# Tuning a minibinder for a TipAS antibiotic-recognition domain

A phenylalanine stands on one of this target's helices, with an arginine beside it and a run of acidic residues just beyond. It belongs to a TipAS antibiotic-recognition domain-containing protein from Paenibacillaceae, and a 71-residue helical minibinder was modelled against it. Nothing here was measured: every structure and outcome is a computed prediction.

Target sequence: MREQNEHLKQAYDFDLLESVQIDSEAMNEMASQAAVFMSEMGRALKAGVKHTDEHVFDAIRSHLAFLNQQGHSLSAADFALQTRFFLEDDFHLRMLEGQQTGLAYYLAAAADAYASS

Starting binder: EELEELLKGLDDEEKRLLKQFLKMFFVFALIFINNNGELDDEEIAEIFEEFDKEFEKTVVKFLEFLKRKKQ

This is the structural model for those sequences.
Amino acid sequence: MREQNEHLKQAYDFDLLESVQIDSEAMNEMASQAAVFMSEMGRALKAGVKHTDEHVFDAIRSHLAFLNQQGHSLSAADFALQTRFFLEDDFHLRMLEGQQTGLAYYLAAAADAYASS
Amino acid sequence: EELEELLKGLDDEEKRLLKQFLKMFFVFALIFINNNGELDDEEIAEIFEEFDKEFEKTVVKFLEFLKRKKQ
């Protein structure tokens, strides 16, 4: 499984991609935190919490802090840009809608508001 | 190929954003795999085949998105 994934990444790993060692424990931590974050956003949306609510901003802040601790160097503006792209990309949109209907749009709105605050 | 041509046209900021995007794309793929619970080898192979197809398409779309934003 991991070896198949490494093979695919090597096929597309050119000058722009740094050699990324896949550490299953680090990847599991990132995926686990991201899943918790997405679940928090989905629950907030379902409960009718505004995208500008302090608890939504706290969740975004914690998510970005965790990613940056892992070496991502992702600013609030960078995150907002990525979430805007998710609205145009079927792969990401499908995954987010599977978590909760409307999550992709809620996340983009929250990320934009957070970056502007 | 199409990806290679787009990669040649990137400035330093676009390269930075692409690296961040690729890291997040991989995280999304892992969430998708983990959220399906207990997957057998055939199901995992199908996800990786789908991931490979989506990877190149998504990267091309992201690079085009970045180009539009600069205009």

Each variant was built on, and compared with, the best design so far, called the reference. Substitutions always refer to the binder.

## 1. F65L

The F65L mutant was predicted to bind less avidly than the reference. On the binder's third helix, F65 had lain against target L81, R84, F85 and E88. Leucine reached only L81 and F85, suggesting that this patch suits a broad ring.

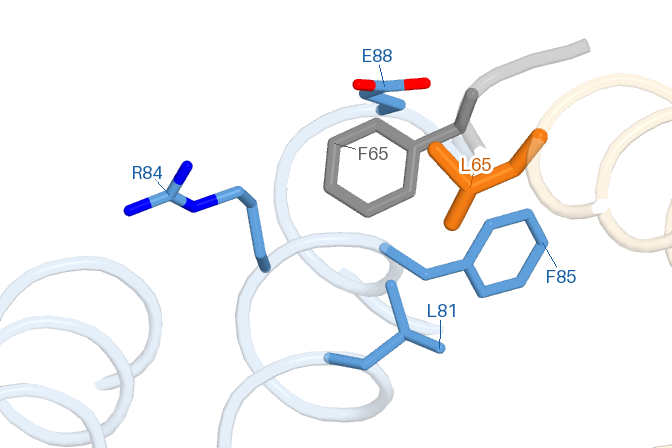
F65L beside target L81, R84, F85 and E88, with the old side chain gray, the new one orange and target residues blue. Each close-up shows one of several predicted models, with close polar atoms joined by dashes; only those that persist from model to model count as bonds in the text.

## 2. M24Q, F26A, L30V and E50D

This variant's computed affinity seemed about the same as the reference's. On the second helix, Q24 traded packing against target L67 for a hydrogen bond to Q82, V30 added target A31, and position 26 remained marginal. D50 lost the salt bridge to target R94. Gains and losses may have cancelled.

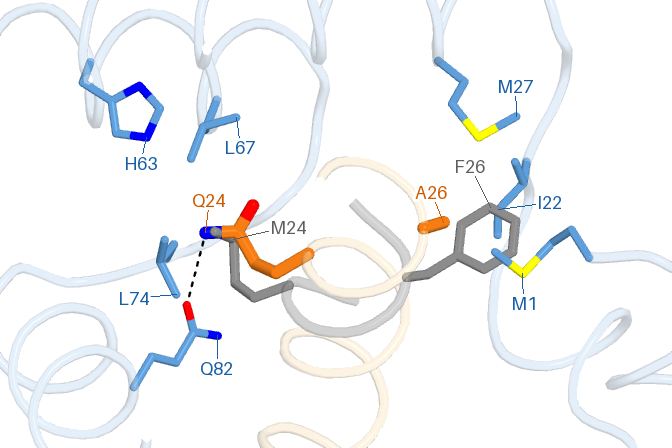
F26A and M24Q near target M27, L67, L74 and Q82.

## 3. F21Y

In silico, F21Y's affinity was on par with the reference. Either ring at this second-helix position rested on target F85 and H92, and the added hydroxyl found no hydrogen-bond partner on the target.

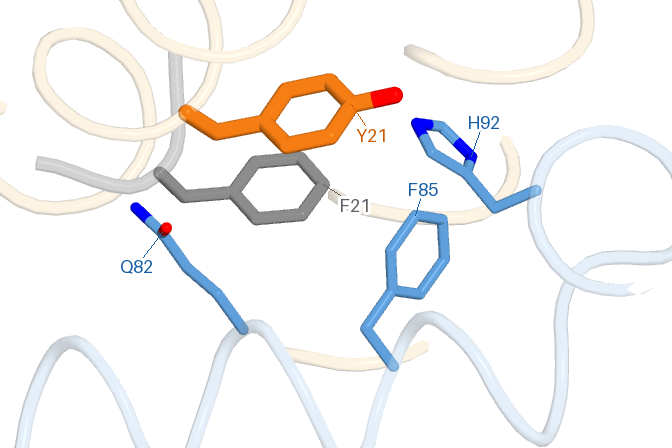
F21Y with target Q82, F85 and H92.

## 4. F65Y

F65Y was expected to bind about as well as the reference. Tyrosine kept target L81, F85 and E88, lost R84, and hydrogen-bonded to the L81 backbone. Unlike leucine, it preserved the ring, which probably explains why it was tolerated.

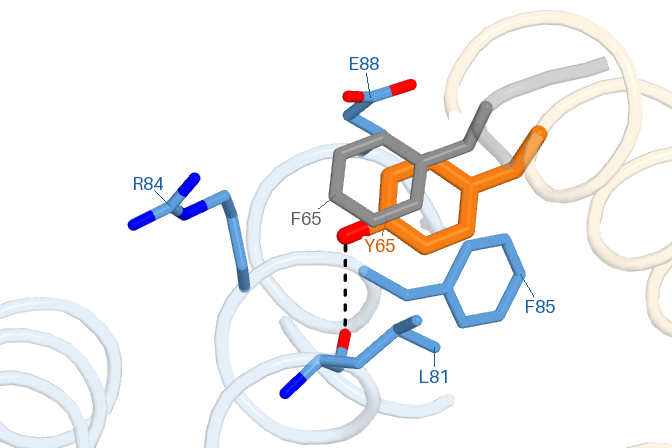
F65Y with target L81, R84, F85 and E88.

## 5. Q20E and I31M

This mutant was predicted to bind more avidly, and became the reference. Both positions lie on the second helix. E20 kept glutamine's hydrogen bond to the target's S73 backbone but lost the one to D78. Isoleucine 31 had touched target A31 and A34, whereas the longer methionine reached A34, A35 and M38. Better filling of that hydrophobic patch is plausible, though neither substitution was tested alone.

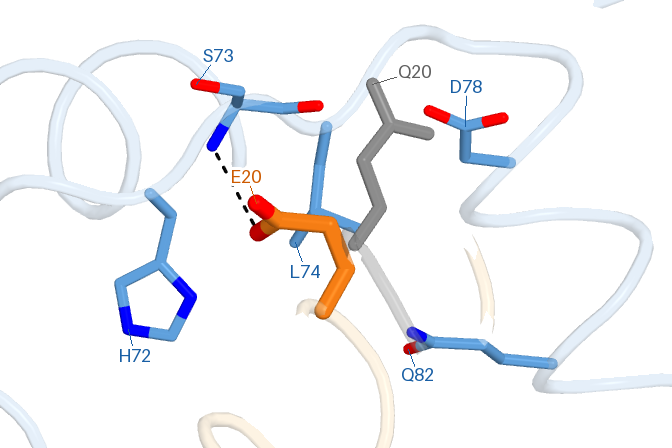
Q20E near target H72, S73, L74, D78 and Q82.

## 6. F28Y

F28Y's modelled affinity appeared higher, and the substitution was kept. In the middle of the second helix, phenylalanine had packed against target F86, F91, H92, M95 and L96. Tyrosine retained F86, settled against A34 and M38, and hydrogen-bonded to H63. Its hydroxyl seems to satisfy a polar group in an otherwise greasy pocket.

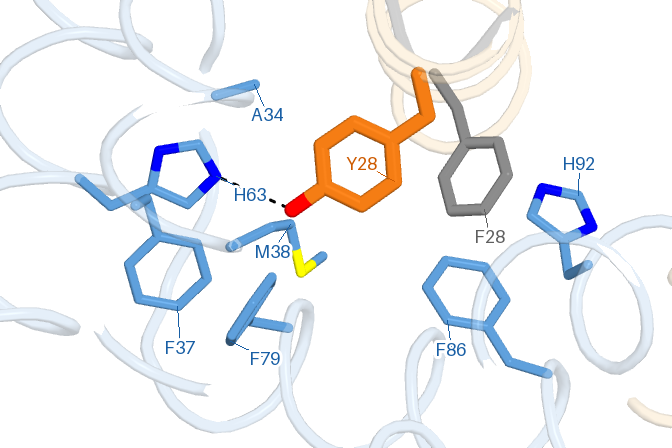
F28Y among target A34, M38, H63, F86 and H92.

## 7. K8W, V27F, Y28T and F48L

In silico, affinity fell far below the reference. Threonine 28 touched only target H92, giving up the pocket and the H63 hydrogen bond, while the bulkier F27 spread onto target A34, H63 and L67. L48 lost hold of target M27, and position 8 had no stable contact before or after. Losing the tyrosine is the leading suspect, but the blame cannot be separated.

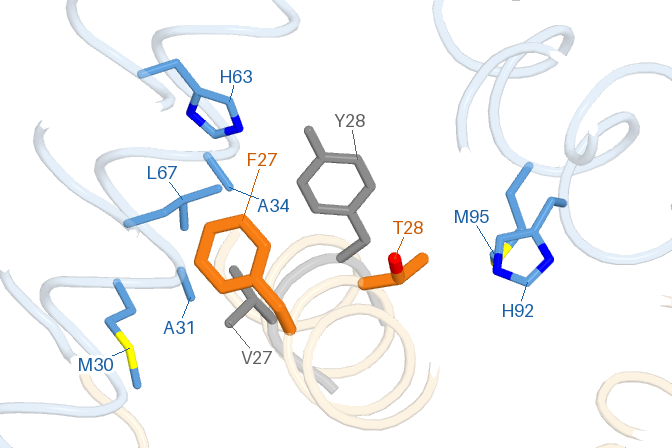
V27F and Y28T near target M30, A34, H63, L67 and H92.

## 8. T58S

T58S was expected to bind more avidly, and was carried forward. On the third helix, the reference's threonine leaned on target F85, while serine hydrogen-bonded to D89. Dropping the methyl group may let the hydroxyl face the carboxylate more comfortably, although threonine had also made that bond in the starting design.

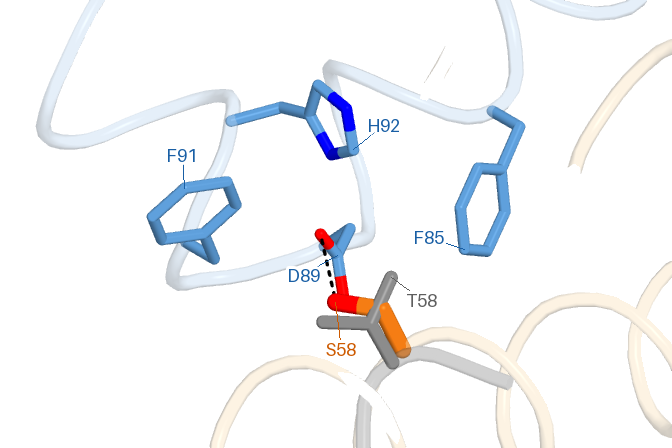
T58S with target F85, D89, F91 and H92.

## 9. M24N, E38N and F62M

This mutant was predicted to bind less avidly than the reference. M24 had nestled among target L67, H72, L74, F79 and Q82. Asparagine hydrogen-bonded to H72 and Q82 but abandoned the hydrophobic residues. Binder position 38 still grazed target N28, and position 62 still met F85. Since polar Q24 was tolerated in an earlier combination, asparagine's shorter reach may matter more than its polarity.

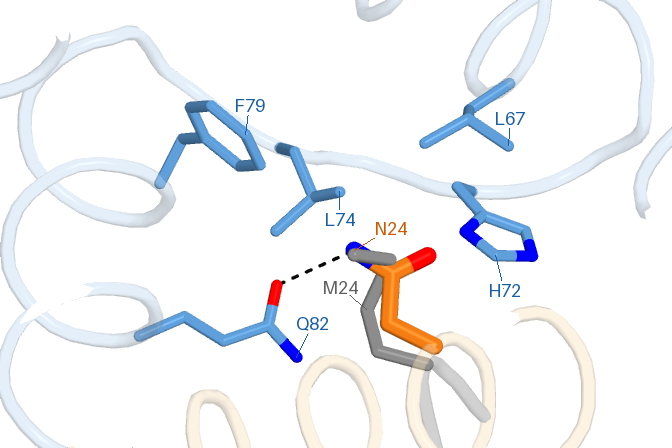
M24N among target L67, H72, L74, F79 and Q82.

## 10. D52R

D52R's computed affinity seemed unchanged. The third-helix aspartate had hydrogen-bonded to the backbone of target M1, and arginine found no lasting partner. That bond to the chain's tip was apparently worth little.

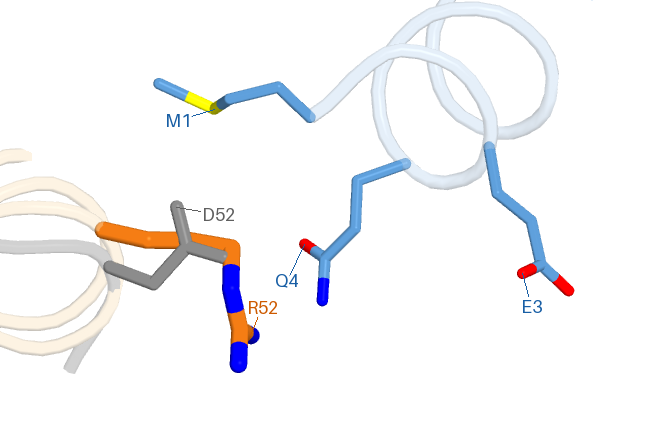
D52R near target M1, E3 and Q4.

## 11. K19Y, D41T and F55M

In silico, affinity improved, and all three substitutions were kept. Binder K19 had only brushed target S19, whereas tyrosine packed against it. At the start of the third helix, T41 exchanged hydrogen bonds with target S24 for packing on I22. M55 kept target Q4 but lost M1. Added packing on the target's N-terminal region may have helped, with no single substitution clearly responsible.

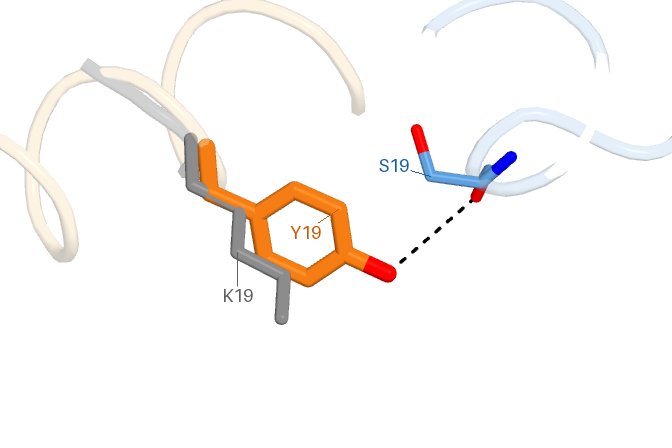
K19Y beside target S19.

## 12. E4N, F48P and F65M

This variant was expected to bind far less avidly than the reference. Binder F48 had covered target I22 and M27. Proline lost both and, lacking a backbone amide hydrogen, probably disturbed the third helix. M65 gave up target R84 and E88, as leucine had. A new hydrogen bond from binder N4 to target H7 evidently could not compensate.

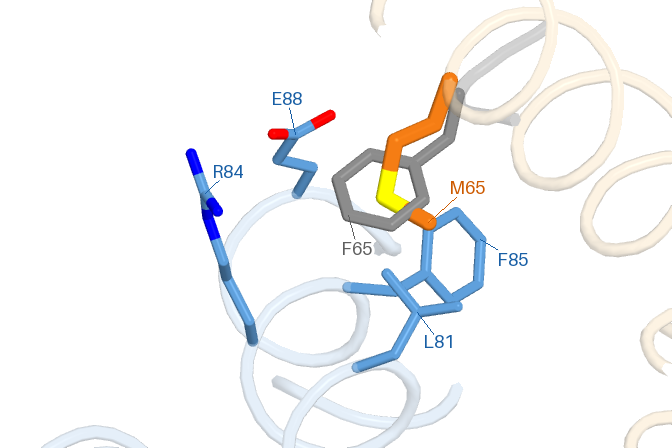
F65M with target L81, R84, F85 and E88.

## 13. L30V, F32L, E38D and D52R

This mutant was predicted to bind more avidly, and became the reference. V30 still met target M27 and A31, while the smaller L32 kept F91 and M95 but released H92 and L96. In the binder's loop, D38 made a backbone hydrogen bond with target N28. R52 now formed a salt bridge with target D15 and packed on L17. D52R alone had been neutral on an earlier reference, so any benefit probably depended on its surroundings.

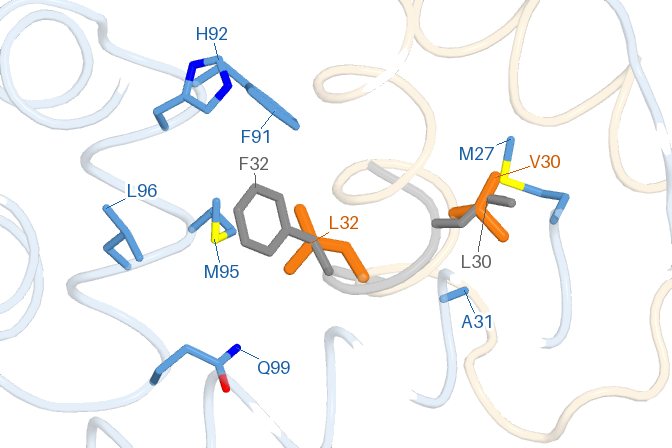
F32L and L30V near target M27, A31, F91, H92, M95 and L96.

## 14. M24F and I44M

Modelled affinity appeared far lower than the reference's. F24 added target L67 and L74 to methionine's F79 and Q82, while M44, on the third helix, lost target I22. The binder's first helix also slipped off target L16. The extra contacts at position 24 do not explain the drop, though a rigid ring may have crowded a site suited to a flexible chain.

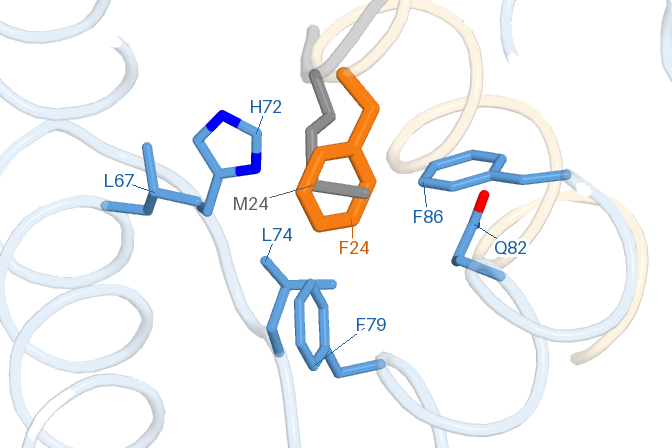
M24F among target L67, L74, F79, Q82 and F86.

## 15. K8E, V27T, D40N and F62I

In silico, affinity declined sharply relative to the reference. Binder V27 had touched target M27, M30 and L67. Threonine, similar in shape but polar, kept only M30. E8 lost target Y12, N40 lost a faint touch on S24, and I62 stayed on F85. A hydroxyl among hydrophobic neighbours is one plausible cost, and the first helix again let go of target L16.

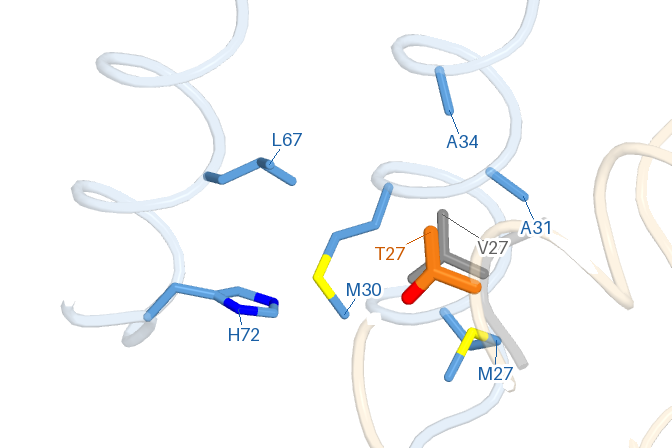
V27T near target M27, M30 and L67.

## 16. D40E

D40E was expected to bind about as well as the reference. Either acid at this loop position only skimmed target S24, so the extra length apparently had little to act on.

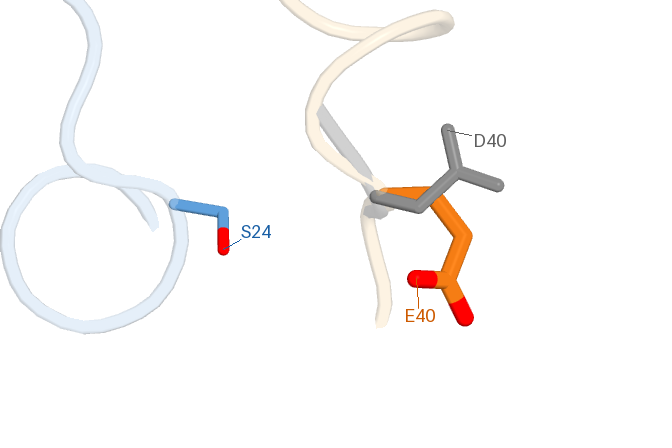
D40E beside target S24.

## 17. L7E and I44P

This mutant was predicted to bind far less avidly than the reference. On the first helix, L7 had rested on target L16, while binder I44 had covered target I22, S24 and M27. Neither replacement kept a stable contact. A charge suits a leucine partner poorly, and proline may also have distorted the third helix.

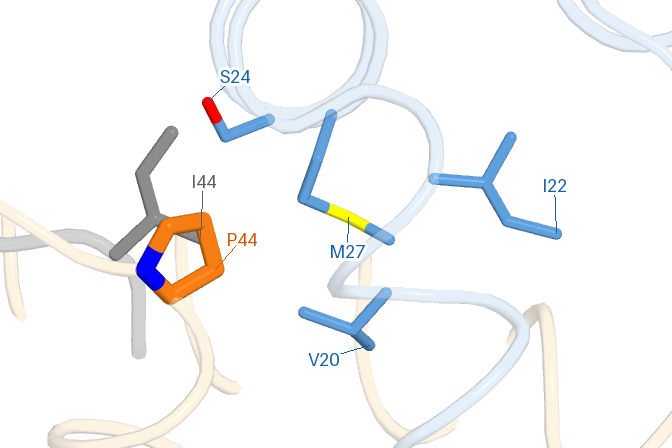
I44P near target V20, I22, S24 and M27.

## The best design

Variant 13 was the best overall, with a confidently modelled interface and predicted binding far better than the start. It carried K19Y, Q20E, F28Y, L30V, I31M, F32L, E38D, D41T, D52R, F55M and T58S.

Final binder: EELEELLKGLDDEEKRLLYEFLKMFFVYAVMLINNNGDLDTEEIAEIFEEFRKEMEKSVVKFLEFLKRKKQ

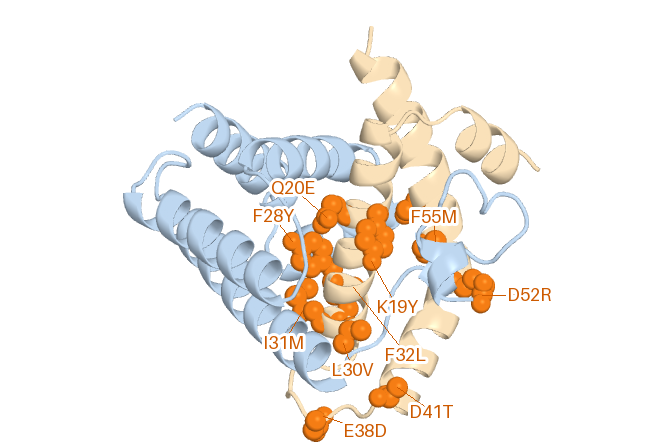
The final complex, with the target pale blue, the binder pale orange and side chains that differ from the start as orange spheres.

## What this target wants

The predictions favor a hydrophobic second helix with a well-placed polar group: tyrosine at binder position 28, packing on target M38 and F86 and hydrogen-bonding to H63. Around it they favor a flexible methionine at 24, a small nonpolar residue at 27 and methionine at 31, though that evidence came from combined substitutions.

Around target F85, they favor aromatic rings at binder positions 21 and 65, either phenylalanine or tyrosine, and serine at 58 facing target D89. Binder R16, K61 and R68 supplied salt bridges to nearby acids but were never varied. Hydrophobic binder residues 7, 44 and 48 covered the target's stretch from L16 to M27.

The predictions argue against losing the ring at 65. Less directly, they discourage threonine at 28, asparagine or phenylalanine at 24, bulk or polarity at 27, an acid at 7 and proline in the third helix.